# Point mutations in a minibinder against a bacterial SRPBCC family protein

The target was a bacterial SRPBCC family protein.

Target sequence: MQIQTKSQVIVKARIETVFDVSTDSQNLPKFFTGYQGIPSIVSAKNIDGLPLHEGSIRIVDNSDGSSIEEVIVSLKRPKMQQYELVKGFKPPFSWLVRTASGQWLYETIDTETKVTWSFDFEIPNIFAYMIFRLAVRRSFQQAQDICLRNLKEYIENRRE

Starting minibinder sequence: SLALKEARGHYEQVQRGIAIDKAQAKFLKGELQKVKDAGKGGSFSGKFLEKTIREVEKEIAQLEAQLPKKKARVEKLEKEVAAERAAANQ

Computed backbone of the complex, before any changes:
Amino acid sequence: MQIQTKSQVIVKARIETVFDVSTDSQNLPKFFTGYQGIPSIVSAKNIDGLPLHEGSIRIVDNSDGSSIEEVIVSLKRPKMQQYELVKGFKPPFSWLVRTASGQWLYETIDTETKVTWSFDFEIPNIFAYMIFRLAVRRSFQQAQDICLRNLKEYIENRRE
Amino acid sequence: SLALKEARGHYEQVQRGIAIDKAQAKFLKGELQKVKDAGKGGSFSGKFLEKTIREVEKEIAQLEAQLPKKKARVEKLEKEVAAERAAANQ
Repeated sequence: MQIQTKSQVIVKARIETVFDVSTDSQNLPKFFTGYQGIPSIVSAKNIDGLPLHEGSIRIVDNSDGSSIEEVIVSLKRPKMQQYELVKGFKPPFSWLVRTASGQWLYETIDTETKVTWSFDFEIPNIFAYMIFRLAVRRSFQQAQDICLRNLKEYIENRRE
Repeated sequence: SLALKEARGHYEQVQRGIAIDKAQAKFLKGELQKVKDAGKGGSFSGKFLEKTIREVEKEIAQLEAQLPKKKARVEKLEKEVAAERAAANQ
């Protein structure tokens, strides 16, 4: 069974800037700050130490002590990134989610960039489905909305 | 036209979302009926199933409310493409 979430933001910047800032793994802790049981990102590192590319493995350390391994399945600068969370979940996520995948789509609208960030959660059974849909989905949606707002504010303040 | 292909894609995606949610609601209602047949409709599991079905049905209604606008966009673009082709064949 699958559950989806989706978040959108418009950023007053060129698509290449938005793509490059959002795909720099060192920036993730600045943006994904969590929400109500959804942990924040403490650090994120590409294993090979190189800029993100197709096939990259990224280790994401979260505030709940989990360490998530992410595989970059597709990276098409500046329009799209797609990745899979392959292991490292802790309770309660480890009880509810078998795998998850994320996708960022970037689209130029006039002089601005629309970012669409979707997640797909693969849920192993009906009980996990009910718990995730009722108790987790909304909080994860809020964590995504906050993340995209932080990305927007970071870029639009032009501090970097 | 790229705009027409995109509009058709968005319309079809909403239709697929509705179909998936309807299948999930049907499955959940079957599970609730099994709980009720066992005399456990008022149990925690029965109440949890009822709550989940209501959330799925709410999402179906929200998606169904999007269909008229998505369909109208497709139809508008189909008419524009047809008019362009008719003019080009003058």

All structures and changes in binding described here were predicted by computation, not measured.

1. The S45K mutation, in the binder's second helix, was predicted to boost binding. Ser45 had made no lasting contact with the target, whereas Lys45 lay against the target's Phe127. The long hydrocarbon stem of lysine probably reached an aromatic ring that serine could not. This variant became the parent sequence, the baseline for the next step.

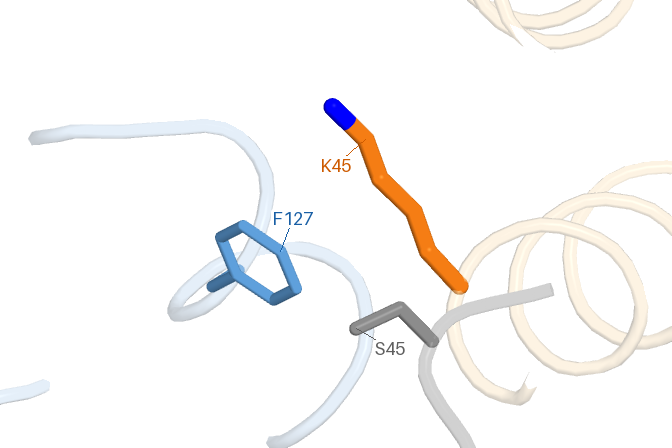
S45K beside target Phe127, with the old side chain in gray, the new one in orange and the target's residues in blue. These views use one predicted model apiece and draw its polar contacts as dashes; the text goes by what most predictions agree on, which may be fewer bonds.

2. R16D, in the first helix, was predicted to boost binding greatly. Arg16 had lacked a steady partner, but Asp16 formed a salt bridge with the target's Lys6, so reversing the charge plausibly turned a repulsion into an attraction. The binder also shifted, bringing its Leu2 against target Glu112 and its Lys5 against target Ile109 and Asp110, while its Gln24 lost hydrogen bonds to target Tyr129 and the backbone of Gln2. The mutation was carried forward with S45K.

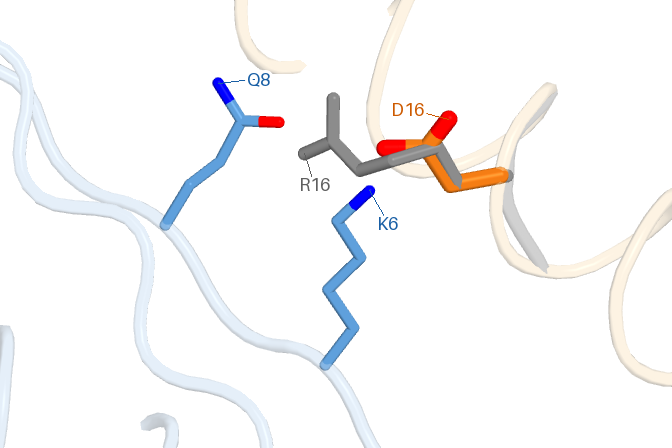
R16D with target Lys6 and Gln8, the old binder superimposed on the new pose.

3. L28M, further along the first helix, was predicted to be strongly deleterious and was discarded. Methionine rested on the target's Tyr129 just as leucine had, so the local contacts did not explain the result. The losses lay far away, and included the salt bridge from binder Glu6 to target Lys152.

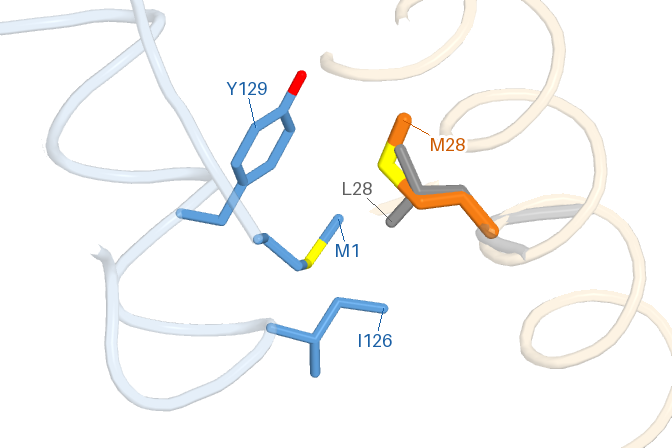
L28M with target Met1, Ile126 and Tyr129.

4. In the second helix, F48S was predicted to be neutral. Phe48 had covered a hydrophobic patch formed by the target's Phe127, Met130, Ile131 and Leu134, of which serine reached only Met130. The ring therefore seemed less essential than its broad contact suggested. The parent sequence kept phenylalanine.

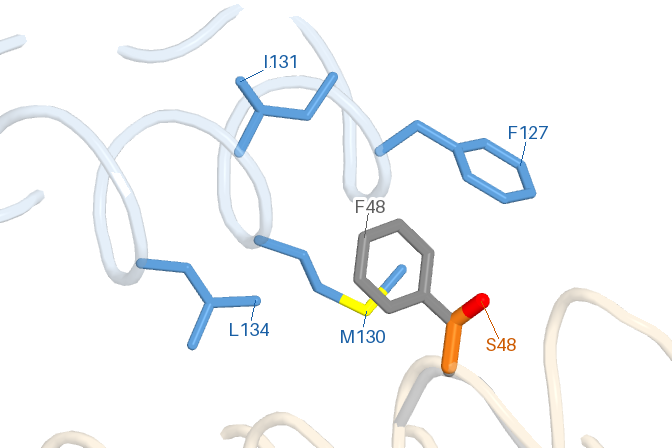
F48S with target Phe127, Met130, Ile131 and Leu134.

5. The first-helix mutation Q13K was predicted to diminish binding sharply. Gln13 had lain against the target's Gln8, and lysine exchanged this contact for a salt bridge to target Asp145. Elsewhere, binder Asp21 lost its bridge to target Arg137, and binder Glu31 left target Ile126. The new ion pair apparently did not repay these losses, and Gln13 stayed.

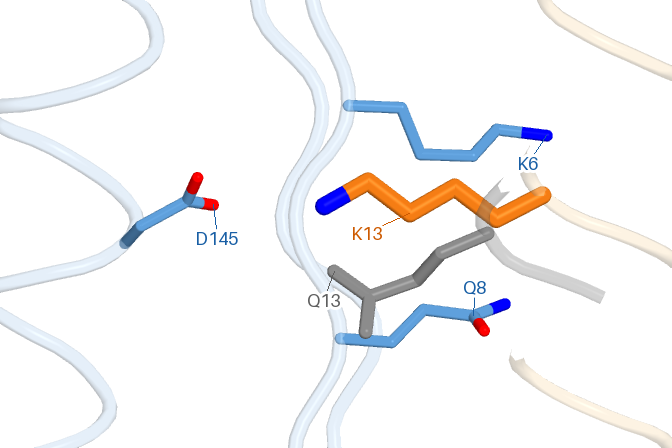
Q13K with target Lys6, Gln8 and Asp145.

6. D16T, also in the first helix, was predicted to be highly deleterious. Uncharged threonine could not keep the salt bridge to the target's Lys6 and found no other stable contact. Because arginine had also fared much worse than aspartate, the benefit at this position seemed to require a negative charge, beyond simply removing a positive one. Asp16 was retained.

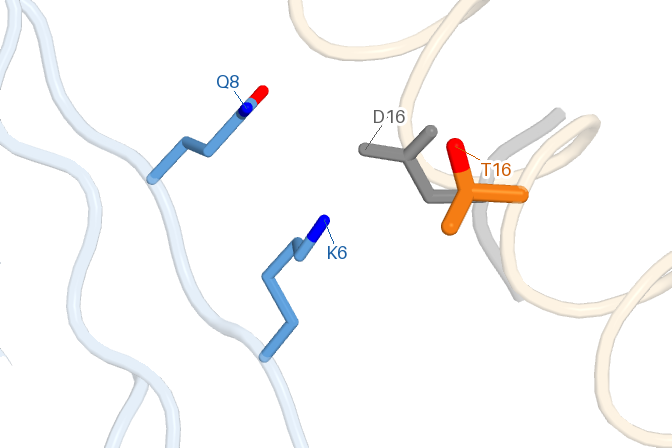
D16T with target Lys6 and Gln8.

7. Near the start of the first helix, E6F was predicted to diminish binding greatly and was not kept. Phenylalanine still touched the target's Ile10, but the glutamate's salt bridge to target Lys152 disappeared, as did the neighboring one from binder Lys5 to target Glu112. Charge pairing probably mattered more here than hydrophobic bulk.

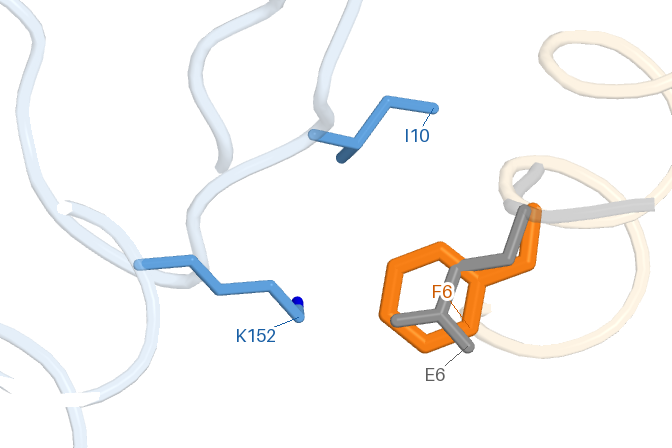
E6F with target Ile10 and Lys152.

8. T52W, in the second helix, was predicted to be strongly deleterious. Thr52 had fitted against the target's Met130 and Leu134. With tryptophan the binder could not be placed reliably, so no new contacts could be assigned. The indole ring may have been too large for the space, and the parent sequence was unchanged.

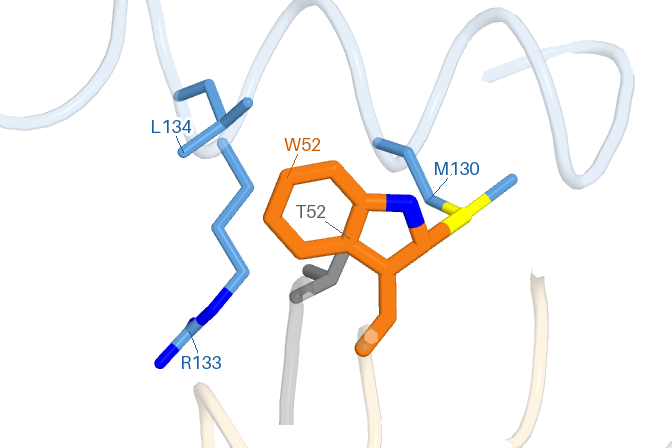
T52W with target Met130, Arg133 and Leu134.

9. One helical turn further on, V56W was predicted to diminish binding substantially. Val56 had touched the target's Arg133. Tryptophan kept that contact, reached target Arg137 and hydrogen-bonded to target Tyr129. However, binder Asp21 lost its salt bridges to these arginines, and binder Gln24 lost its hydrogen bond to Arg133. The bulky ring probably disturbed a polar network worth more than the contacts gained. Val56 remained.

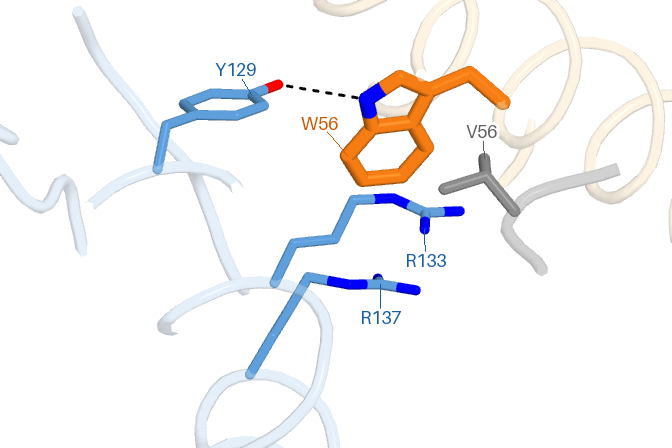
V56W with target Tyr129, Arg133 and Arg137.

10. The second-helix mutation F48V was predicted to be highly deleterious and was dropped. Of the target patch beneath Phe48, valine touched only Phe127, and binder Asp21 lost its bridge to target Arg137. Loss of the ring alone could not explain this, since serine had been tolerated in step 4. Valine's branched shape may have suited this helical site poorly, but the cause remained uncertain.

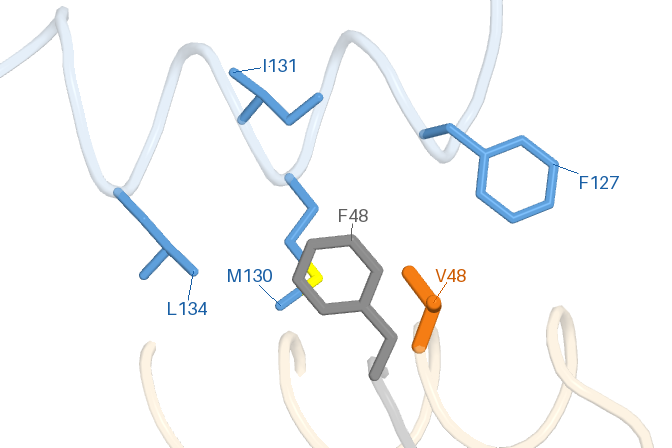
F48V with target Phe127, Met130, Ile131 and Leu134.

11. Q24R, in the first helix, was predicted to diminish binding severely. Gln24 had hydrogen-bonded to the target's Arg133, whereas the variant gave no dependable model of the complex. Arginine would have put a positive charge beside another and removed a hydrogen-bond acceptor, either of which could have been costly. The mutation was set aside.

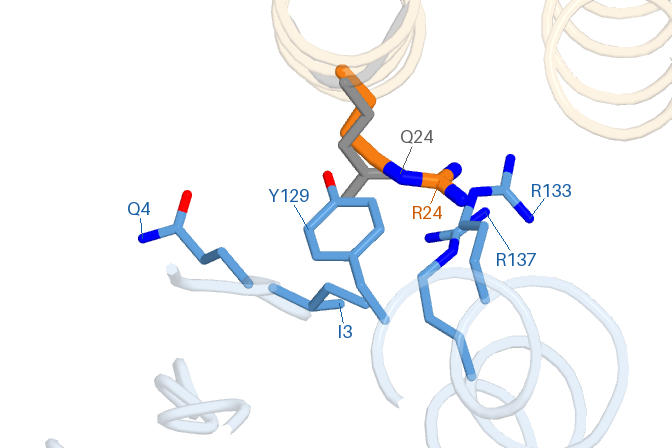
Q24R overlaid on the parent's pose, with target Ile3, Gln4, Tyr129, Arg133 and Arg137.

12. At the same position, Q24K was predicted to be strongly deleterious, and it was not adopted. The binder's placement was again uncertain. Lysine is slimmer than arginine, but it too is positive and presumably could not replace glutamine as a partner for the target's Arg133.

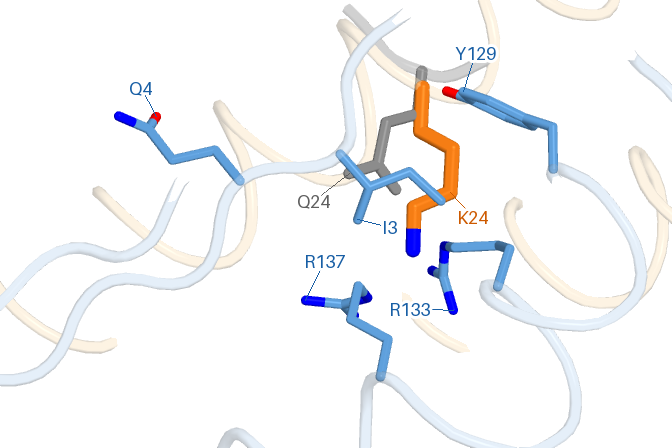
Q24K overlaid on the parent's pose, with target Ile3, Gln4, Tyr129, Arg133 and Arg137.

13. Q24I was predicted to diminish binding greatly, and it likewise left the bound arrangement unresolved. Because isoleucine is uncharged, repulsion could not account for every result at this position. None of the replacements could accept a side-chain hydrogen bond from the target's Arg133, which suggested that this was glutamine's contribution. The parent sequence kept Gln24.

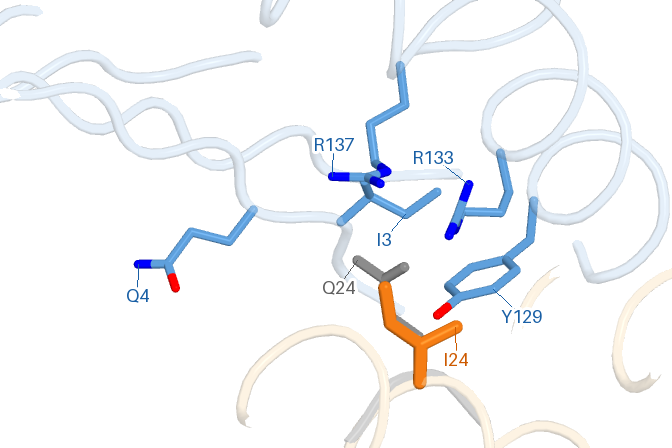
Q24I overlaid on the parent's pose, with target Ile3, Gln4, Tyr129, Arg133 and Arg137.

14. G9M, early in the first helix, was predicted to be beneficial. Gly9 had only grazed the target's Gln8, whereas methionine lay along the target strand across Gln8, Val9 and Ile10. The side chain probably filled vacant space, and replacing a flexible glycine may also have steadied the helix. G9M joined R16D and S45K in the parent sequence.

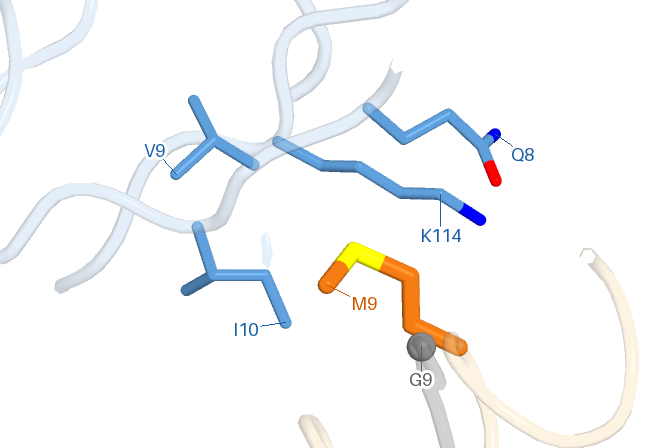
G9M with target Gln8, Val9, Ile10 and Lys114.

15. M9V, at the same site, was predicted to be neutral. Valine kept contact with the target's Gln8 and Ile10, and touched target Lys114 in place of target Val9. The site thus seemed to reward a nonpolar side chain without demanding one particular shape. Met9 was retained.

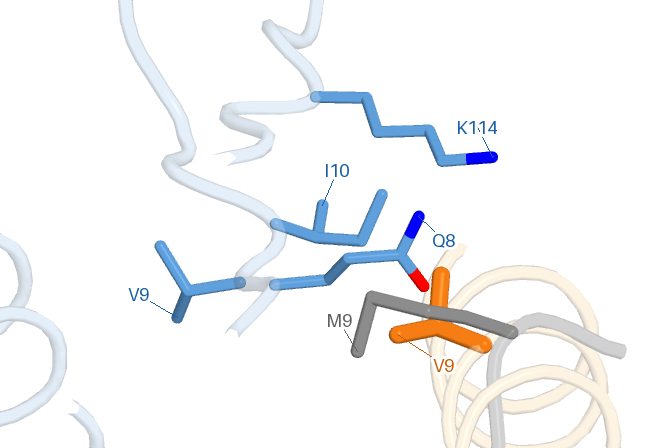
M9V with target Gln8, Val9, Ile10 and Lys114.

16. One turn along the first helix, Q13T was predicted to leave binding about the same. In the parent sequence, Gln13 lay against the target's Gln8 and hydrogen-bonded to its backbone, and threonine also formed a hydrogen bond to Gln8. Taken with step 5, this suggested a preference for an uncharged polar residue that engages Gln8. Gln13 stayed.

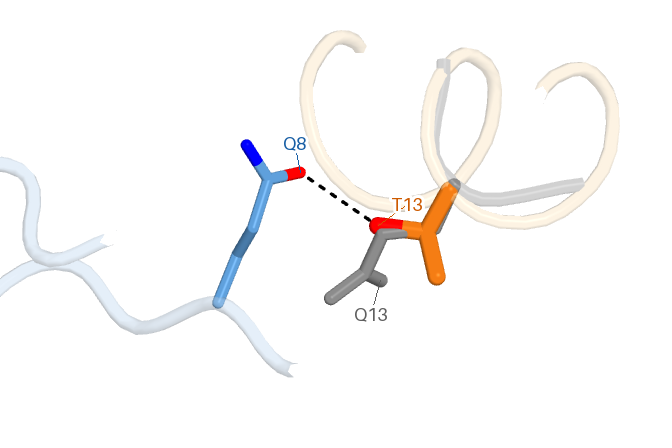
Q13T with target Gln8.

The best design overall was G9M/R16D/S45K. It was predicted to bind far better than the starting sequence, and its interface was modelled with confidence.

Final sequence: SLALKEARMHYEQVQDGIAIDKAQAKFLKGELQKVKDAGKGGSFKGKFLEKTIREVEKEIAQLEAQLPKKKARVEKLEKEVAAERAAANQ

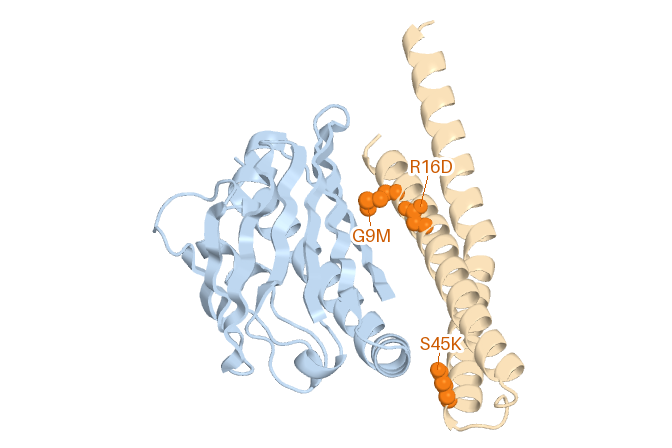
The whole final complex, with the target in pale blue, the binder in pale orange and the side chains of G9M/R16D/S45K as orange spheres.

Along the binder's first helix, the predictions favored charges complementary to the target. An acidic residue at position 16, facing target Lys6, gave the largest gain. Binder Glu6 paired with target Lys152, and although they were never varied, binder Lys5 paired with target Asp110 and Glu112, and binder Glu12 with target Lys114. Against the target strand from Gln8 to Ile10, the preferred side chains were nonpolar at position 9 (methionine or valine) and uncharged but polar at position 13 (glutamine or threonine).

At the target's Arg133 and Arg137, the predictions favored an intact polar network of binder Asp21, Gln24 and Glu59, with compact residues at positions 52 and 56. The adjoining hydrophobic surface, between target Ile126 and Leu134, was covered by binder residues including Phe27, Leu28, Phe44, Phe48 and Leu49, and it rewarded a lysine at position 45 long enough to reach target Phe127.

The predictions disfavored tryptophan at binder positions 52 and 56, lysine at 13, loss of the acid at 6 or 16, and every tested replacement of Gln24. Methionine at 28 and valine at 48 were also disfavored, for less evident reasons, although serine at 48 was tolerated. New contacts were poor bargains when they came with the loss of Asp21's salt bridges to the target's arginines.